A nanobody against an IrrE N-terminal-like domain, one swap at a time

The surface this nanobody covers is one face of a helix near the start of the target chain, together with the N-terminal tail and a neighboring stretch where another helix runs into a loop. The target is an IrrE N-terminal-like domain-containing protein from Pseudomonadota, and the sequence may be just one domain of it. Every structure and binding effect described here comes from computation, and none is measured.

The target sequence is: MTVKRIEMALHVQQLCAENGIMVTYQSLNDRVPRYYAQPASKLICIRPTKNTGYYVSALHELGHILGNRQSPTFSTLTRELHAWIWAKKNALVWTDTAERIMRSAMDSYGWQQRQKDIWERVTS

The starting nanobody is: QVQLVESGGGLVQPGGSLRLSCAASGSISSINAMGWYRQAPGEQRESVASMLRTGVTVYADSVKGRFTISRDNAKNTVALQMNSLKPEDTAVYYCHALRFLRGGVERYWGQGTQVTVSS

This is the structural model for those sequences.
């Protein structure tokens, strides 16, 4: 199913508004993009939702606020995995591009077969 | 289902104004966004303005500051006030509604109304 850029942007804004989450936007011209979430402040920093990659990254930051296993007592790897699980479960569509972005991010955190098995089981 | 009925199109000189209106009926309580798209001959249909149920608005850059989307929740209507019209705004304007679903979207369209900006 094809989902349009504007629909992705509206969806991110709806999720933020429904959950009382404040949004700040990083300029598309910044040399180093910075995506982050501040769960205690209910705040995310994202780029304008101009494509699937920016959409999926925005959902991932929302996953740090709205997802499971996000307490600071969990490891970074656990928090990242479950933020991505939340992103996939709440996306309007999950494309090959979305999967590649998620896997590249999890590769950088050093995820192992156990986390990969969890991903496949929970998001299938 | 959702039915969308639009009105207010017409012919106007450059610099003029028009107000489009769209009434929604049917299963409207779960509609997440309403708004307007337009399509000029030989072009793809493009978003003009959208309003979320929460009141958040999004505008195309080409209309920002000139067009205003508004909503009357009591009548389930959305309107587009179009000021400072230019020949480039000539298009068929479609009322549009979205429902976000798990794994997709439902899209609803009006029949379209012609807006022609010409001297």
């Amino acid at each position: 199913m094809t989902v349009k850029r504007i629909e992705m942007a509206l969806h991110v804004q709806q999720l933020c508004a429904e959950n009382g989450i404040m949004v700040t936007y990083q300029s598309l011209n910044d040399r180093v993009p910075r995506y982050y979430a501040q769960p205690a402040s209910k705040l995310i920093c994202i780029r304008p939702t101009k494509n699937t990659g920016y959409y999926v990254s925005a959902l991932h930051e929302l996953g740090h606020i709205l997802g499971n296993r996000q307490s600071p007592t969990f490891s970074t790897l656990t928090r990242e995995l479950h933020a991505w699980i939340w992103a996939k479960k709440n996306a309007l569509v999950w494309t090959d591009t979305a999967e590649r972005i998620m896997r590249s991010a999890m590769d950088s955190y050093g995820w192992q077969q156990r986390q990969k098995d969890i991903w496949e089981r929970v998001t299938s | 289902q959702v039915q969308l009925v639009e009105s207010g199109g017409g012919l106007v000189q450059p610099g003029g104004s028009l107000r489009l209106s769209c009434a929604a009926s049917g299963s409207i309580s779960s509609i997440n966004a309403m708004g307007w798209y337009r399509q000029a001959p030989g072009e793809q249909r493009e978003s003009v303005a959208s309003m979320l149920r929460t009141g958040v608005t999004v505008y195309a850059d080409s209309v920002k500051g000139r067009f205003t989307i508004s909503r009357d929740n009591a009548k389930n209507t959305v309107a587009l006030q179009m000021n400072s019209l230019k020949p480039e705004d000539t298009a068929v304007y479609y009322c549009h509604a979205l429902r976000f679903l798990r794994g997709g979207v439902e899209r609803y369209w009006g029949q379209g109304t012609q807006v022609t900006v010409s001297s």

Residues are numbered sequentially along each chain, not by an antibody scheme. At the start, the binder's CDR2 lies along the target helix from I6 to A17, and N32 of CDR1 hydrogen-bonds to the target's Q14. CDR3 touches the same helix and reaches both the tail at T2 and the region around K89 and L92. Each mutant adds one swap to the best design so far and is compared with it.

We begin in CDR3 with L98D, and predicted affinity is far lower. The binder's leucine rests against the target's E7, whereas the aspartate mutant cannot be placed on the target with confidence. A likely reason is that the swap removes a nonpolar surface and puts a negative charge beside a glutamate. Leucine stays.

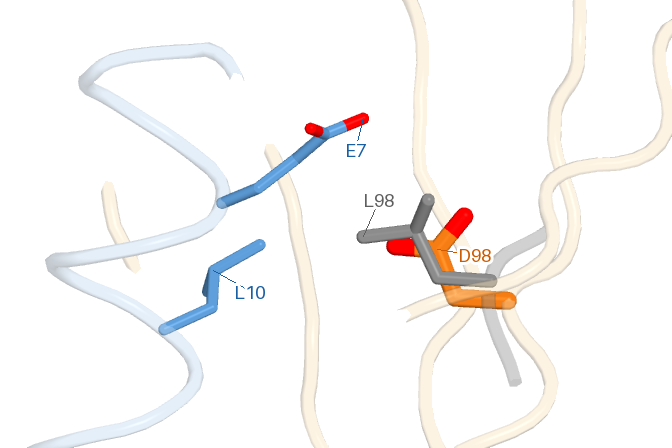
L98D near the target's E7 and L10, with the mutant laid onto the earlier pose; in the close-ups, the old side chain is gray, the new one orange and target residues blue. Throughout, dashed lines are the polar contacts of just the one model drawn; some don't hold up in repeat predictions, and the text doesn't count them.

With V56I in CDR2, the modelled interaction is essentially unchanged. Valine only grazes the target's Q13, and isoleucine grazes Q13 and A17. The position seems to lie at the rim of the interface, where an extra carbon finds little to bury. The swap is not kept.

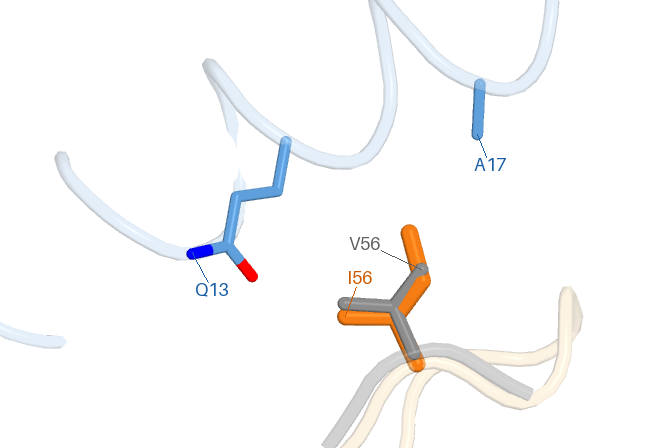
V56I with the target's Q13 and A17.

F100W, in CDR3, has a strongly negative predicted effect. The phenylalanine sits among the target's L10, H11, Q14 and L92, bridging the helix and the loop. With tryptophan, no reliable binding arrangement emerges. Both side chains are aromatic, so the larger double ring may simply not fit.

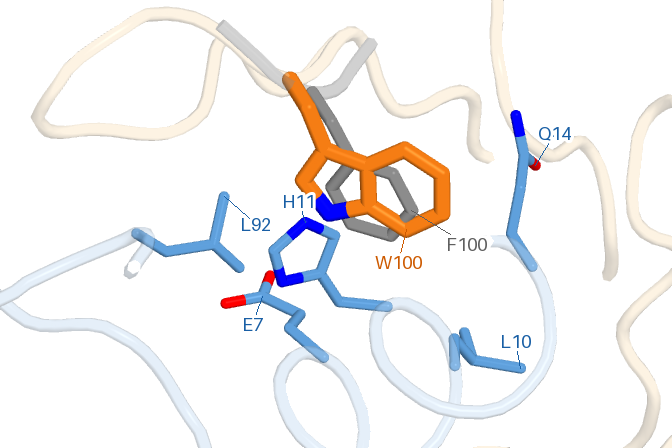
F100W among the target's E7, L10, H11, Q14 and L92.

Further along CDR3, R107K makes the modelled interaction weaker. Arginine hydrogen-bonds to the backbone of the target's T2 and forms a salt bridge with E7. Lysine keeps both and also lies against E7, while the binder's R53 gains a salt bridge to the target's E18. These contacts do not explain the loss, though arginine's broad, flat guanidinium group may hold its partners in a better geometry.

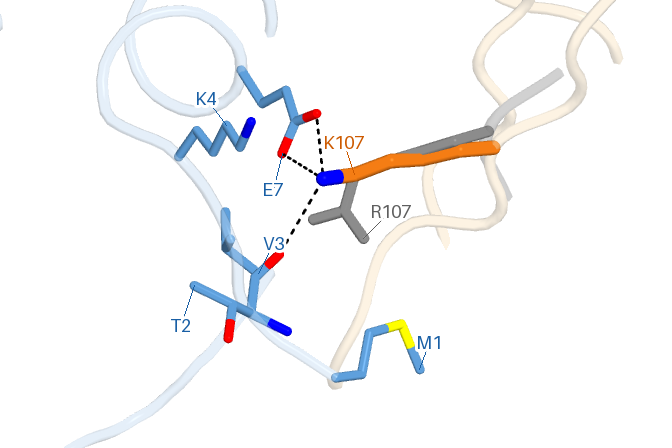
R107K with the target's M1, T2, V3, K4 and E7.

The CDR2 mutant L52N is inferior by the score. Leucine nestles against the target's L10, Q13 and Q14, which the shorter, polar asparagine only brushes. The binder's N32 also loses its hydrogen bond to Q14. New contacts appear, from V56 to the target's Q13 and from the G103 backbone to L92, but they apparently cannot replace the leucine's nonpolar fit.

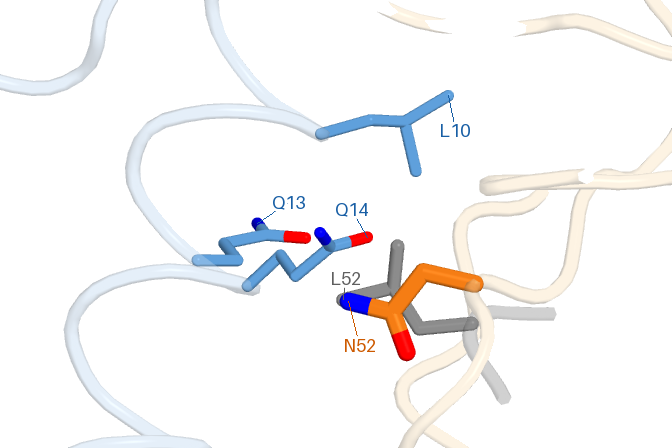
L52N against the target's L10, Q13 and Q14.

Predicted affinity is also lower for L52W. The binder adopts a different pose, in which tryptophan contacts the target's E7, L10, H11 and Q14 and gives up Q13. Taken with asparagine, this suggests that the site needs a side chain of the right size as well as a nonpolar one. The starting sequence remains the best design so far.

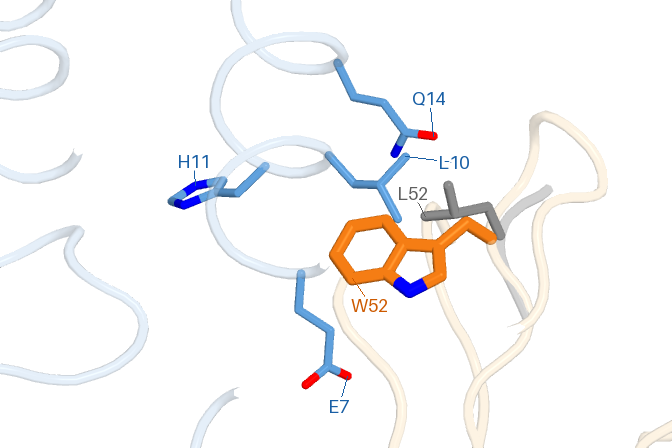
L52W with the target's E7, L10, H11 and Q14, the old binder laid onto the new pose.

For T54V, also in CDR2, the modelled interaction gets stronger. Threonine and valine both sit against the target's A17, and the binder's V56 now settles onto Q13. The two side chains have nearly the same shape, but valine carries a methyl where threonine has a hydroxyl. An alanine side chain offers no hydrogen-bond partner, so the fully nonpolar neighbor probably suits it better. This mutant becomes the best design so far, and V54 is carried forward.

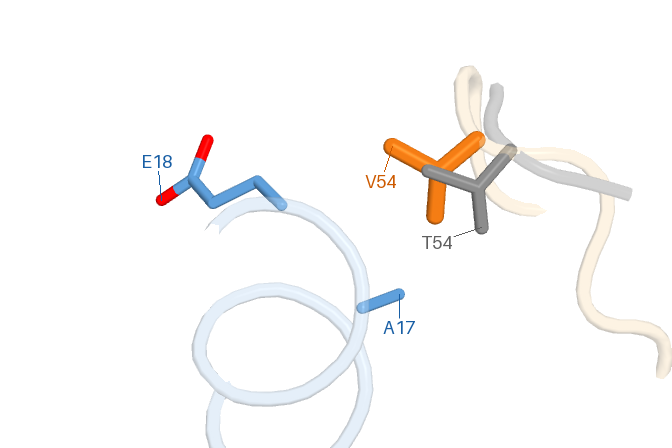
T54V beside the target's A17 and E18.

On that background, F100H is far inferior by the score. Phenylalanine's contacts with the target's L10, H11, Q14 and L92 give way to a complex too uncertain to interpret. Histidine is still a flat ring, but it is smaller and more polar, and plausibly a poor partner for the two leucines.

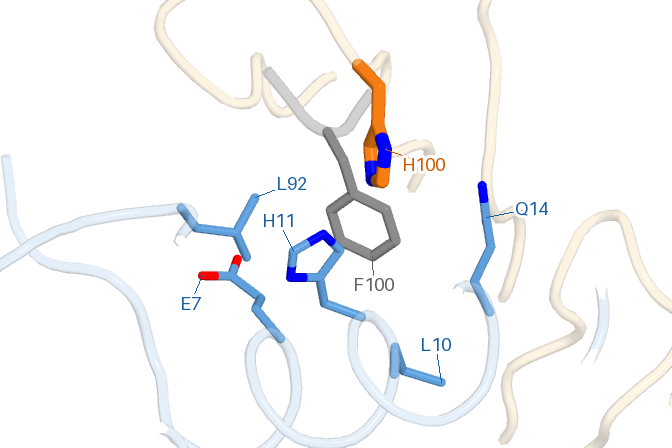
F100H with the target's E7, L10, H11, Q14 and L92, the mutant laid onto the earlier pose.

The predicted effect of G104L, in CDR3, is negative. Glycine makes a backbone-to-backbone hydrogen bond with the target's L92, while leucine loses that bond and makes only a glancing contact. The binder's G103 picks up a backbone bond to A91, but N32 loses its bond to Q14. Glycine's flexibility and lack of a side chain may be what lets the two backbones meet here, and it stays.

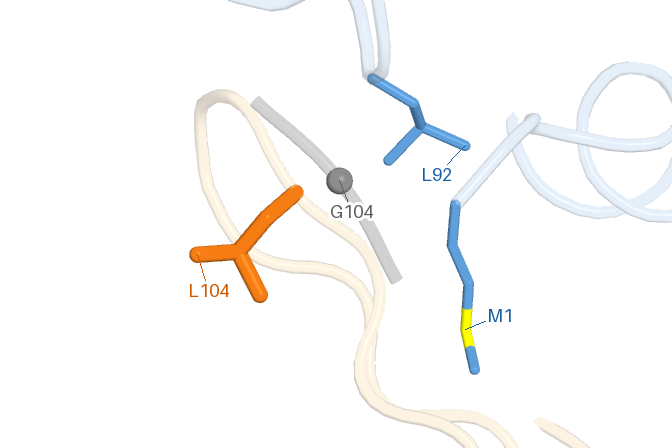
G104L near the target's M1 and L92.

F100Y makes the modelled interaction much weaker. Tyrosine keeps phenylalanine's contacts with the target's L10, H11, Q14 and L92, and adds hydrogen bonds to the backbone of E7 and H11. The only contact lost is between the binder's V56 and Q13, which hardly accounts for so large a drop. Perhaps the hydroxyl crowds the site, or costs more to pull out of water than its bonds repay. Extra hydrogen bonds need not mean a better design.

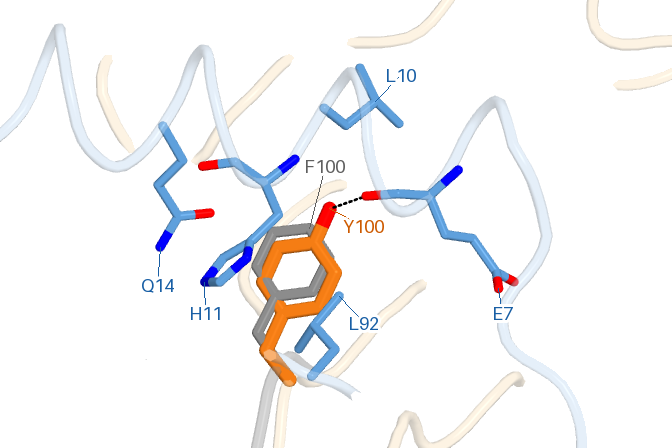
F100Y among the target's E7, L10, H11, Q14 and L92.

Tried with V54 in place, R107K again gives lower predicted affinity. Lysine still reaches the target's T2 backbone and pairs with E7, and the binder's G103 gains a backbone bond to A91. However, V56 comes away from the target's Q13, and V105 from L92. The same result on two backgrounds suggests that positive charge alone does not reproduce what arginine does.

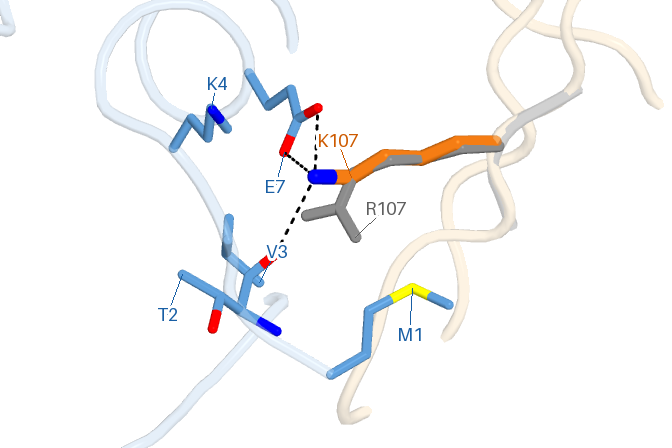
R107K beside the target's M1, T2, V3, K4 and E7.

L98I is about level by the score. Leucine's contact with the target's E7 becomes a light touch on E7 and L10, while the binder's V105 gains contacts with V3 and E7. Those changes may offset each other. Unlike aspartate, a nonpolar residue of the same size seems to be tolerated, but with nothing gained, leucine is retained.

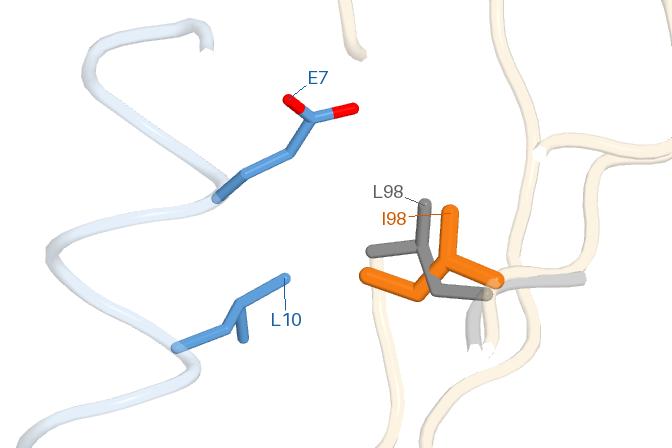
L98I with the target's E7 and L10.

With G103R in CDR3, predicted affinity is higher. In the best design so far, this glycine has a backbone hydrogen bond to the target's L92. Arginine instead hydrogen-bonds to the backbone of K88 and A91, and the neighboring G104 is bonded to L92. The ends of helices often expose carbonyl oxygens, which a long, positively charged donor is well suited to reach, and that may be the benefit here. R103 joins V54 in the best design so far.

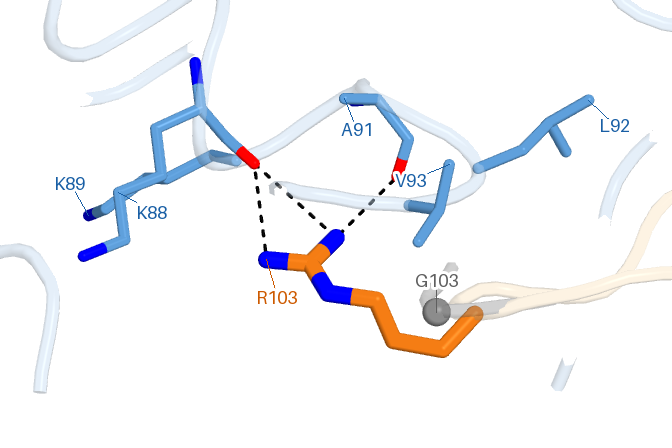
G103R with the target's K88, K89, A91, L92 and V93.

When L52N is added to this design, the predicted effect is strongly negative. As before, leucine's close fit against the target's L10, Q13 and Q14 dwindles to faint contact. The binder's R53 gains a salt bridge with E18, without rescuing the mutant. The improvements elsewhere do not appear to make this leucine dispensable.

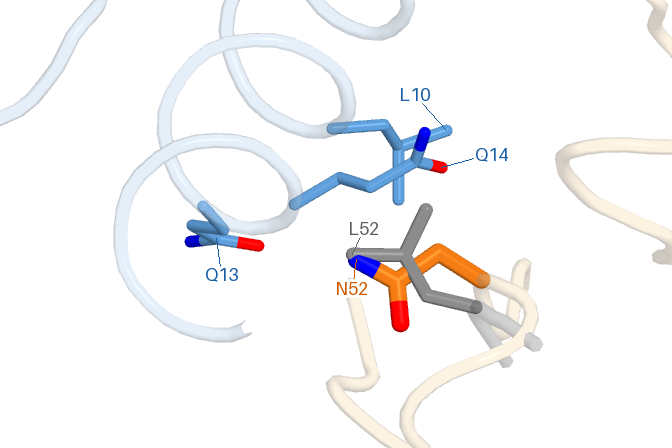
L52N beside the target's L10, Q13 and Q14.

The modelled interaction gets far weaker with F100N. Where phenylalanine spans the target's L10, H11, Q14 and L92, the small polar amide leaves the binder without a dependable pose. Larger, smaller and hydroxyl-bearing replacements have all fared badly, which points to a site closely matched to a plain phenyl ring.

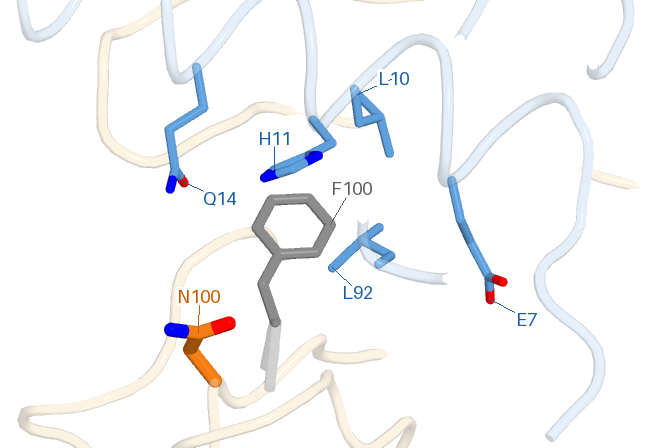
F100N with the target's E7, L10, H11, Q14 and L92, the mutant laid onto the earlier pose.

The best design overall carries T54V and G103R. It is far superior to the start by the score, and its interface is predicted with confidence.

Its sequence is: QVQLVESGGGLVQPGGSLRLSCAASGSISSINAMGWYRQAPGEQRESVASMLRVGVTVYADSVKGRFTISRDNAKNTVALQMNSLKPEDTAVYYCHALRFLRRGVERYWGQGTQVTVSS

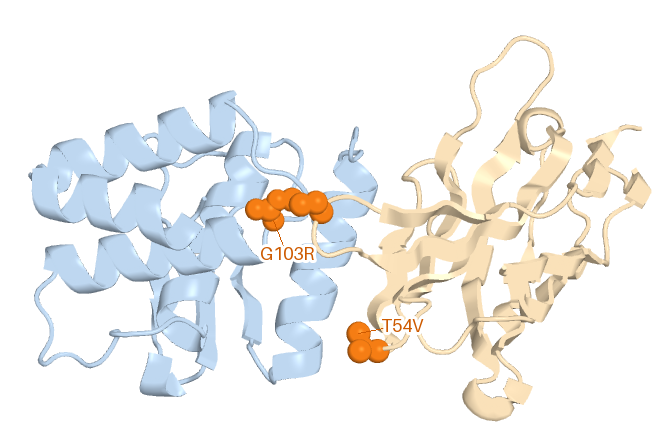
The whole final complex, with the target pale blue, the binder pale orange and the side chains that differ from the start as orange spheres.

For this target, the predictions favor a closely fitted nonpolar center: phenylalanine at binder position 100, between the helix and the target's L92, and leucine at 52, against L10, Q13 and Q14. Beside these, they favor valine at 54 facing A17 and either leucine or isoleucine at 98 near E7. Position 56 accepts valine or isoleucine about equally.

Around that center, they favor polar contacts with the target's backbone. Arginine at 103 reaches K88 and A91, glycine at 104 bonds to L92, and arginine at 107 holds T2 while pairing with E7. They argue against polar or bulkier residues at 52 and 100, a negative charge at 98, a large side chain at 104, and lysine as a stand-in for arginine at 107.